# Nanobody mutations against an Lrp/AsnC family regulator

The target is an Lrp/AsnC family transcriptional regulator from unclassified Nitrososphaerota, possibly a single domain of it.

Target sequence: MPYLLWCRVGVMPTAFVLVKCEQGTEERIIQDLNRSDSIREVQPTIGHYDLIAKITSPSTEHINDIIEEIQRDDKVHLAQVLLRMNQIVEAT

Starting nanobody, numbered sequentially like the target: QVQLQESGGGLVQAGGSLRLSCVASGRTADINAYVWFRQAPGKERKFVAAIIDTDEIYAESVKGRFTISRDNAKNTVHLQMNSLKPEDTAVYYCHSEDQTTGEDYWGKGTQVTVSS

The two are predicted to dock like this:
Amino acid sequence: MPYLLWCRVGVMPTAFVLVKCEQGTEERIIQDLNRSDSIREVQPTIGHYDLIAKITSPSTEHINDIIEEIQRDDKVHLAQVLLRMNQIVEAT
Amino acid sequence: QVQLQESGGGLVQAGGSLRLSCVASGRTADINAYVWFRQAPGKERKFVAAIIDTDEIYAESVKGRFTISRDNAKNTVHLQMNSLKPEDTAVYYCHSEDQTTGEDYWGKGTQVTVSS
């Protein structure tokens, strides 16, 4: 029931999170992230960070919990929010 | 209150180059990051590149071809796009966030079309 109310409103909190991790662990971290339905996209990046993850959930608190879980991985050196937005979701 | 305006898009042959600009106006003092996204027809917006203070971040798919830079005196961020490919075809959007209020700002986008 609560999930259907979110879909009817058409607004879902979203965060793009930059992750710096230990060299050689990127594929494992990507695999771990892809197990969650809240991870809409994860891709490698070049520069100061190694990955960017798009997290979408009906709850901002749940997004924060996911970010904290990412940070608890002992191979993750830093997880930083690049931006937060509300994604409009089409009702079906 | 920040307005973003993208420019520099257009039609180019594969292997060509374009330089996109995004000019920020209004209350720009609290902007520390600019992000480029792109959206191909029927797809979600995808990350392309960001500059946070002086740190440059790129999607792996644009490695070595795209360069982000900014001119703080003009409140402008640039995306230099070299060695363009048909898969780079998209509307490119500039984004910034006000650090104080958490409000986010988007430009209207500029079309980039790369023909083979």

All structures and binding effects described here come from computation and have not been measured.

## Trial 1: Y58W

Y58W, in the binder's CDR2, leaves predicted binding about the same. Tyr58 forms a backbone-to-backbone hydrogen bond with target Ile46. Trp58 keeps it and also lays its larger ring against target Ile46 and Gly47, without evident benefit. The starting design remains the incumbent.

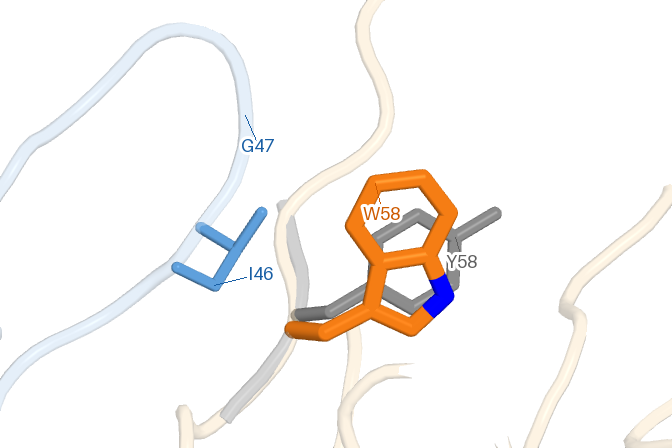
Y58W beside target Ile46 and Gly47, with the old side chain in gray, the new one in orange and target residues in blue. The close-ups each come from a single predicted structure, whose polar contacts are dashed; some don't hold up in repeat predictions, and the text doesn't count them.

## Trial 2: D55T/E56V

With D55T/E56V, predicted binding is weaker. Binder Asp55 rests against target His48, which Thr55 only grazes. Glu56 brushes the target's Ile46, Gly47 and His48, while Val56 brushes just the first two. Looser contact with this loop or the loss of negative charge may be responsible, but the two mutations cannot be separated. Neither is kept.

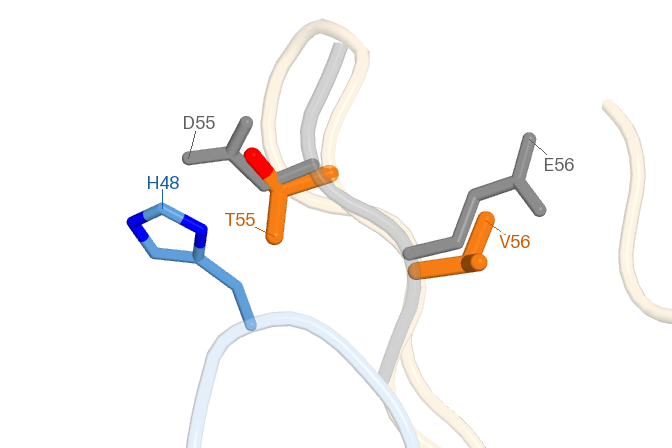
D55T/E56V with target His48.

## Trial 3: A50L

The calculation disfavors A50L. Both Ala50 and Leu50 in CDR2 contact target Leu82, but with leucine, binder Ile52 loses Leu82 and binder Ile57 loses target Leu18. Gains elsewhere, including a salt bridge from binder Lys46 to target Glu41, do not compensate. The added bulk probably crowds its hydrophobic neighbors out of place, and Ala50 stays.

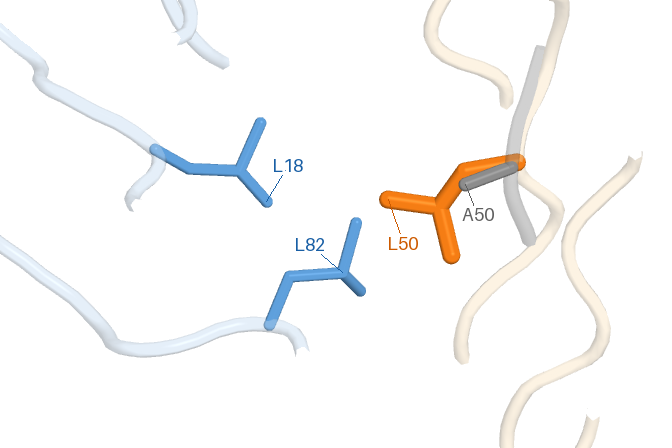
A50L with target Leu18 and Leu82.

## Trial 4: D104E

D104E in CDR3 makes the modelled interaction weaker. Binder Asp104 lies at the edge of contact with target Arg84 and Met85. The longer Glu104 reaches Met85, resting against it and hydrogen bonding to its backbone. These added contacts do not explain the loss, and the incumbent is unchanged.

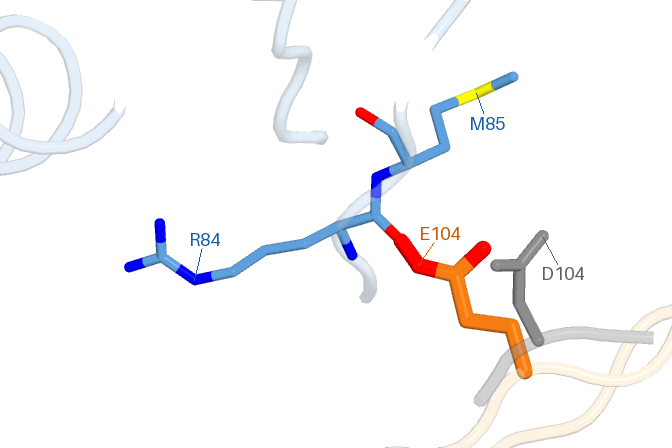
D104E with target Arg84 and Met85.

## Trial 5: H95Q

Predicted binding is stronger with H95Q. This CDR3 position sits against target Leu83 both before and after the mutation. A flexible glutamine may fit beside the leucine more easily than a rigid imidazole ring, though the contacts alone do not show why. The H95Q design becomes the incumbent.

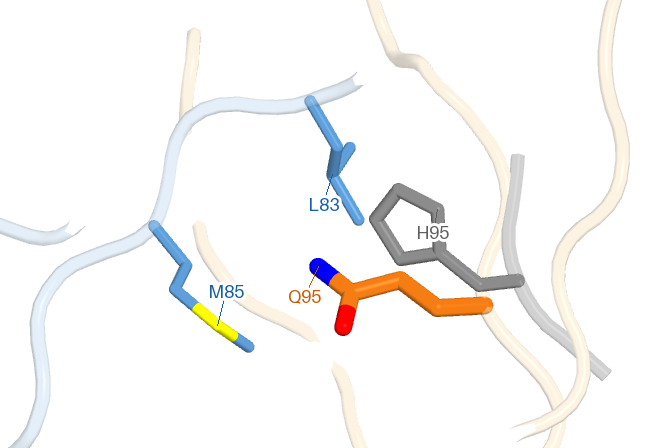
H95Q with target Leu83 and Met85.

## Trial 6: D104I

With D104I, the modelled interaction gets much weaker. In the incumbent, binder Asp104 leans on target Met85, whereas Ile104 only skims Leu83 and Arg84. Binder Arg45 also loses its backbone hydrogen bond to target Lys54. A branched hydrophobic residue here may disturb how the whole nanobody sits, and Asp104 is retained.

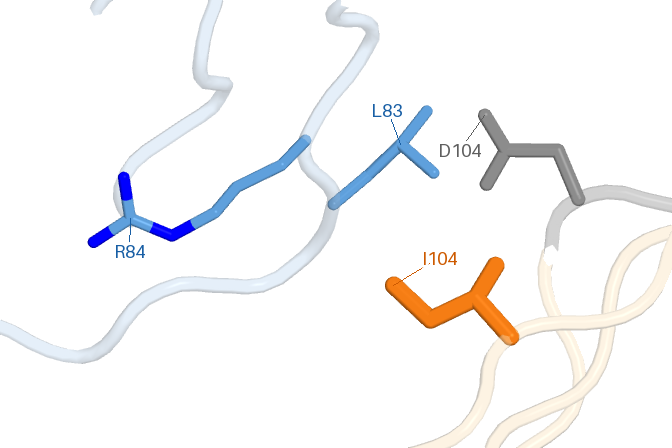
D104I with target Leu83 and Arg84, the old binder laid onto the new pose.

## Trial 7: I57W

I57W is strongly disfavored by the calculation. Ile57 in CDR2 nestles among target Leu18, Thr45 and Tyr49. With tryptophan, the complex cannot be placed reliably, so no new contacts can be assigned. The indole is probably too large for a site that accommodates isoleucine, and the mutation is dropped.

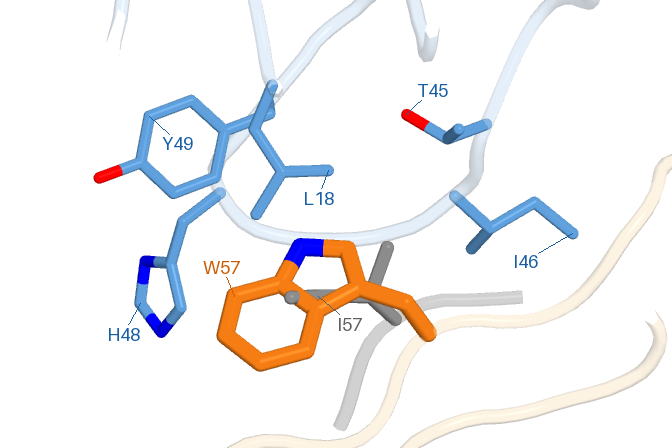
I57W with target Leu18, Thr45, Ile46, His48 and Tyr49.

## Trial 8: Y58T

Y58T makes the modelled interaction stronger. Thr58 preserves the backbone hydrogen bond to target Ile46. Elsewhere, binder Phe47 gains a backbone hydrogen bond to target Glu41, and binder Glu60 comes against Ile46. A small, β-branched residue may help this segment lie along the target's strand. Thr58 joins Gln95 in the incumbent.

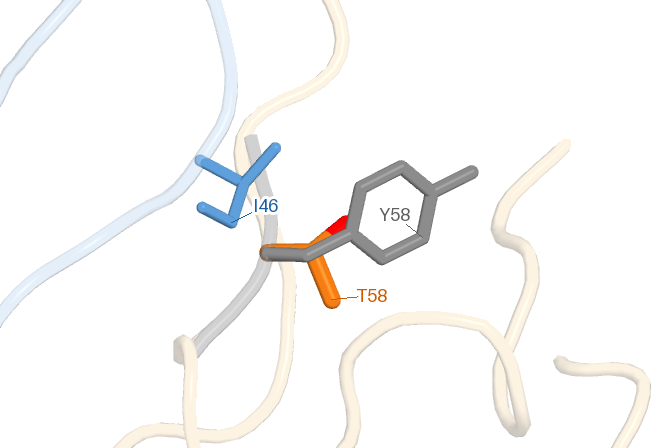
Y58T with target Ile46.

## Trial 9: A59I

The calculation favors A59I. Binder Ala59 has only glancing contact with target Gln43, Pro44 and Thr45, while Ile59 settles against Gln43. Binder Phe47 gains contact with target Phe16, and Ala50 loses target Leu82. Isoleucine plausibly fills space beside the strand that alanine leaves open, and it is carried forward.

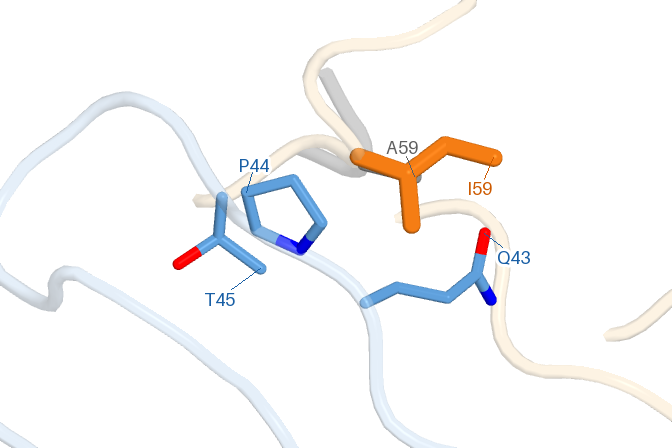
A59I with target Gln43, Pro44 and Thr45.

## Trial 10: I57W

I57W, now alongside Thr58 and Ile59, gives much weaker predicted binding. Binder Ile57 still occupies the site formed by target Leu18, Thr45 and Tyr49, and tryptophan again leaves the binding geometry uncertain. The neighboring mutations apparently make no room for it, so Ile57 stays.

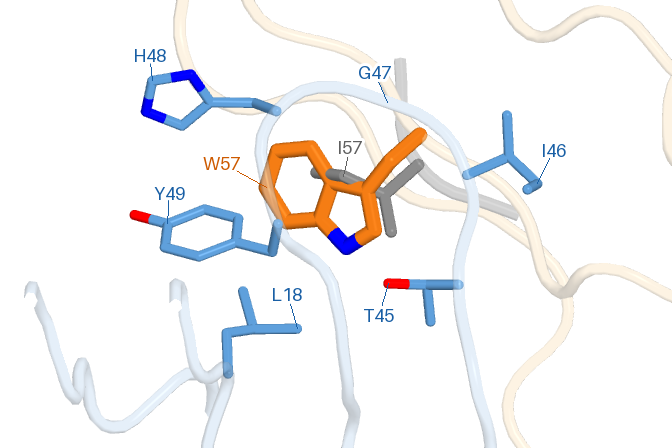
I57W with target Leu18, Thr45, Ile46, Gly47, His48 and Tyr49.

## Trial 11: I31M

The modelled interaction is essentially unchanged by I31M. Neither side chain at this CDR1 position touches the target consistently, which fits a neutral exchange of hydrophobic residues. Binder Ala50 regains target Leu82 to no clear effect, and the incumbent stands.

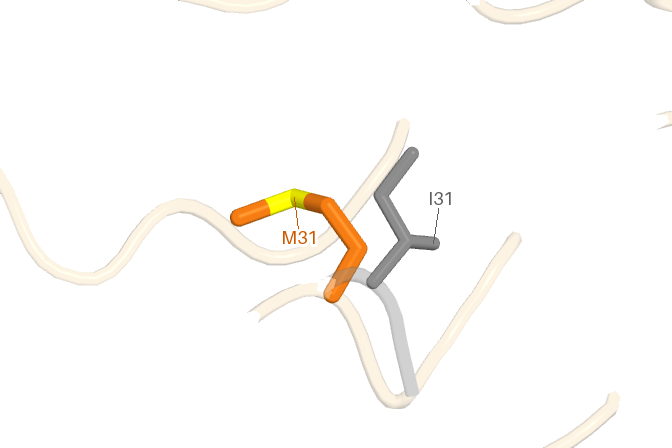
I31M, with no target residue close enough to be drawn.

## Trial 12: T58N

Predicted binding is weaker with T58N. Binder Asn58 makes the same backbone hydrogen bond to target Ile46 as Thr58, so that bond does not account for the difference. Asparagine is less inclined to form a strand, which suggests that local backbone shape matters more than simply being small and polar. Thr58 is kept.

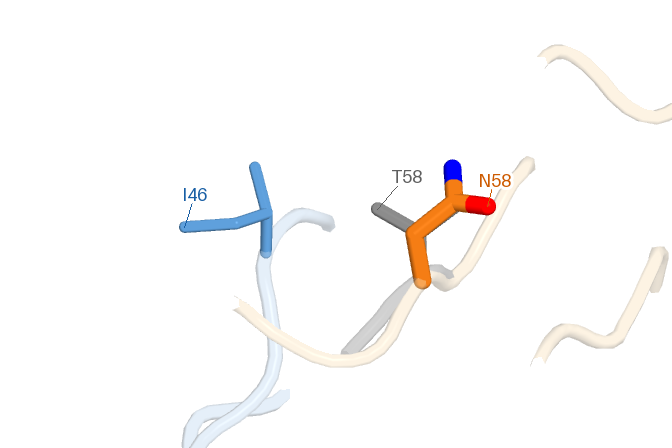
T58N with target Ile46.

## Trial 13: E56P/T101G

E56P/T101G is favored by the calculation. Like Glu56, binder Pro56 only brushes target Ile46 and Gly47, and it no longer reaches His48. Position 101 has no lasting target contact as either residue. Binder Asp104 gains target Asn86, while binder Val35 loses Leu83 and Phe47 loses Phe16.

Proline may stiffen CDR2 and glycine may let CDR3 relax, but neither is tested alone, and the contacts offer no clear explanation. Both enter the incumbent.

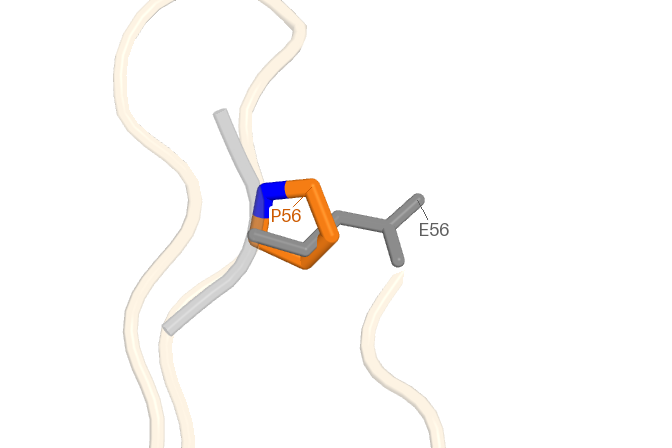
E56P, with no target residue close enough to be drawn.

## Trial 14: V35Y

The modelled interaction gets weaker with V35Y. Val35 in CDR1 lies against target Leu82, as does Tyr35. Binder Glu44 adds contact with target Arg40 and Phe47 regains target Phe16, so lost contacts are not the explanation. The ring may be too bulky beside Leu82, and Val35 remains.

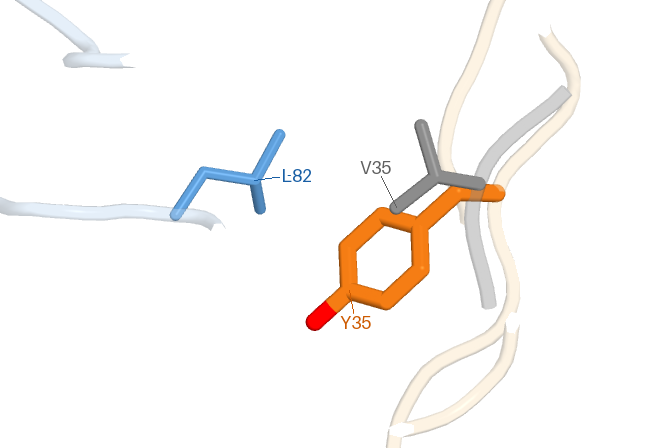
V35Y with target Leu82.

## Trial 15: V35Y/I52F

V35Y/I52F is disfavored by the calculation. Binder Val35 and Ile52 both contact target Leu82, and their replacements do too. Tyr35 adds a hydrogen bond to the Leu82 backbone, Phe52 extends to target Leu18, and binder Glu44 again meets target Arg40. Since V35Y is also disfavored alone, the effect of Phe52 is unresolved. The pair is discarded.

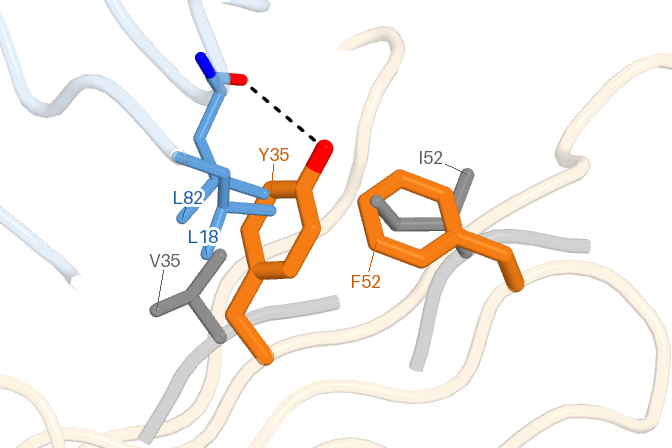
V35Y/I52F with target Leu18 and Leu82.

## Trial 16: D55E

D55E makes little difference to predicted binding. Binder Asp55 touches target His48, while Glu55 keeps the charge but has no persistent contact. The His48 contact therefore seems dispensable, and its loosening is unlikely to explain the D55T/E56V result by itself. The incumbent keeps Asp55.

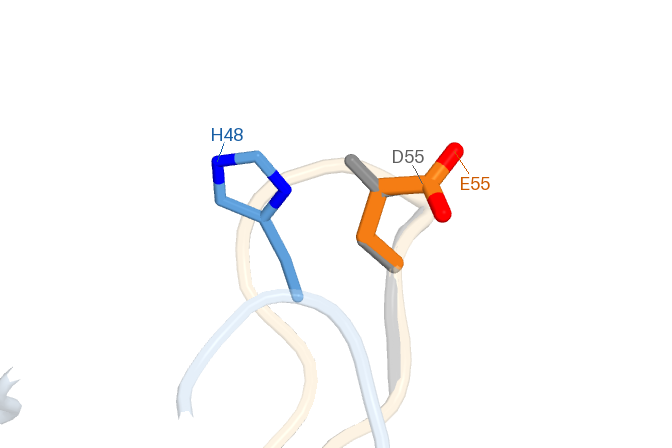
D55E with target His48.

## Trial 17: E103Q

Predicted binding holds about level with E103Q. Glu103 in CDR3 has no regular contact with the target, and Gln103 just grazes target Met85. Binder Gly102 gains a backbone-to-backbone hydrogen bond with target Arg84. Neither that bond nor the removal of charge brings a clear advantage, and the mutation is not adopted.

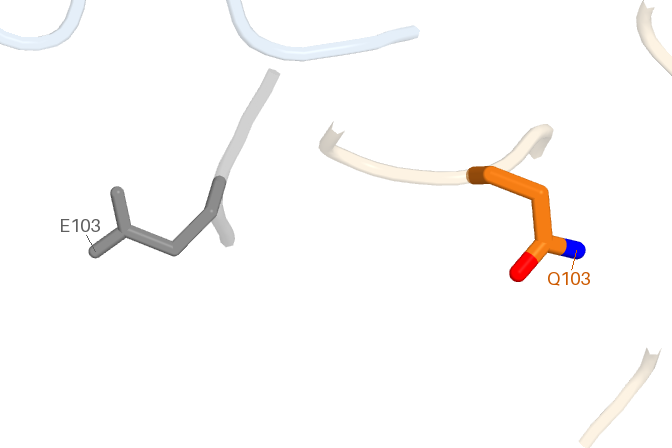
E103Q, with the old binder laid onto the new pose and no target residue close enough to be drawn.

## Trial 18: E97D/G102N

The calculation is largely indifferent to E97D/G102N. Binder position 97 only skims target Leu82 and Leu83 with either acid, and position 102 has no stable contact before or after. Binder Val35 recovers Leu83. Both positions appear peripheral, and the incumbent is unchanged.

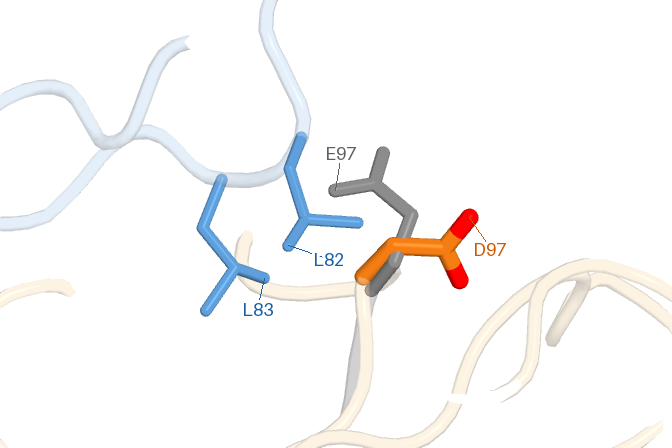
E97D with target Leu82 and Leu83.

## Trial 19: D104Y

D104Y gives much weaker predicted binding. Binder Asp104 now rests against target Asn86, whereas Tyr104 contacts Leu83 instead, and binder Phe47 regains target Phe16. With glutamate disfavored and both isoleucine and tyrosine strongly so, this position seems to need a short side chain as well as a negative charge. Asp104 stays.

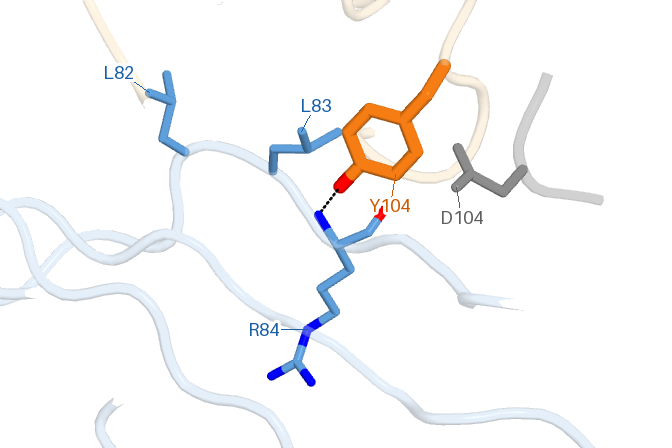
D104Y with target Leu82, Leu83 and Arg84, the old binder laid onto the new pose.

## The resulting design

The best design overall carries E56P/Y58T/A59I/H95Q/T101G. Its predicted binding is much stronger than that of the starting nanobody, and its interface is modelled with confidence.

Final sequence: QVQLQESGGGLVQAGGSLRLSCVASGRTADINAYVWFRQAPGKERKFVAAIIDTDPITIESVKGRFTISRDNAKNTVHLQMNSLKPEDTAVYYCQSEDQTGGEDYWGKGTQVTVSS

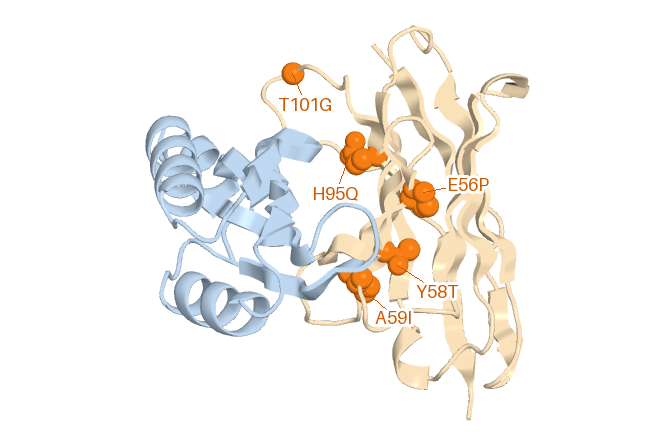
The whole final complex, with the target in pale blue, the binder in pale orange and side chains that differ from the start as orange spheres.

## What this target wants from a binder

The predictions favor a binder that follows the target's strand from Glu41 to Ile46 with backbone hydrogen bonds. Binder Phe47 bonds to Glu41 and Gln43, Glu60 to Pro44, and Thr58 to Ile46. Threonine is the preferred residue among those tried at 58, and isoleucine at 59 adds side-chain contact with Gln43.

The target's hydrophobic strand surface appears to suit moderately sized aliphatic residues from CDR1 and CDR2. Binder Val35 and Ile52 cover Leu82, while Ile57 fits among Leu18, Thr45 and Tyr49. The framework contributes aromatic contacts, from Phe37 to target Phe16 and Leu83 and from Phe47 to target Ile52 and Leu82. It also supplies salt bridges from Glu44 to target Arg40 and Lys54, although no trial mutates these framework residues.

Along the target's strand from Leu83 to Asn86, the calculation prefers glutamine to histidine at binder position 95 and a short aspartate at 104, with Trp106 resting on Met85. Pro56 and Gly101 are favored as a pair. The mutations tried at 31, 97, 102 and 103 have little predicted effect.

The predictions argue against added bulk at binder positions 35, 50 and especially 57, against asparagine in place of Thr58, and against longer or hydrophobic replacements for Asp104. Extra contacts alone are a poor guide here, since several mutations add them while predicted binding stays level or gets weaker.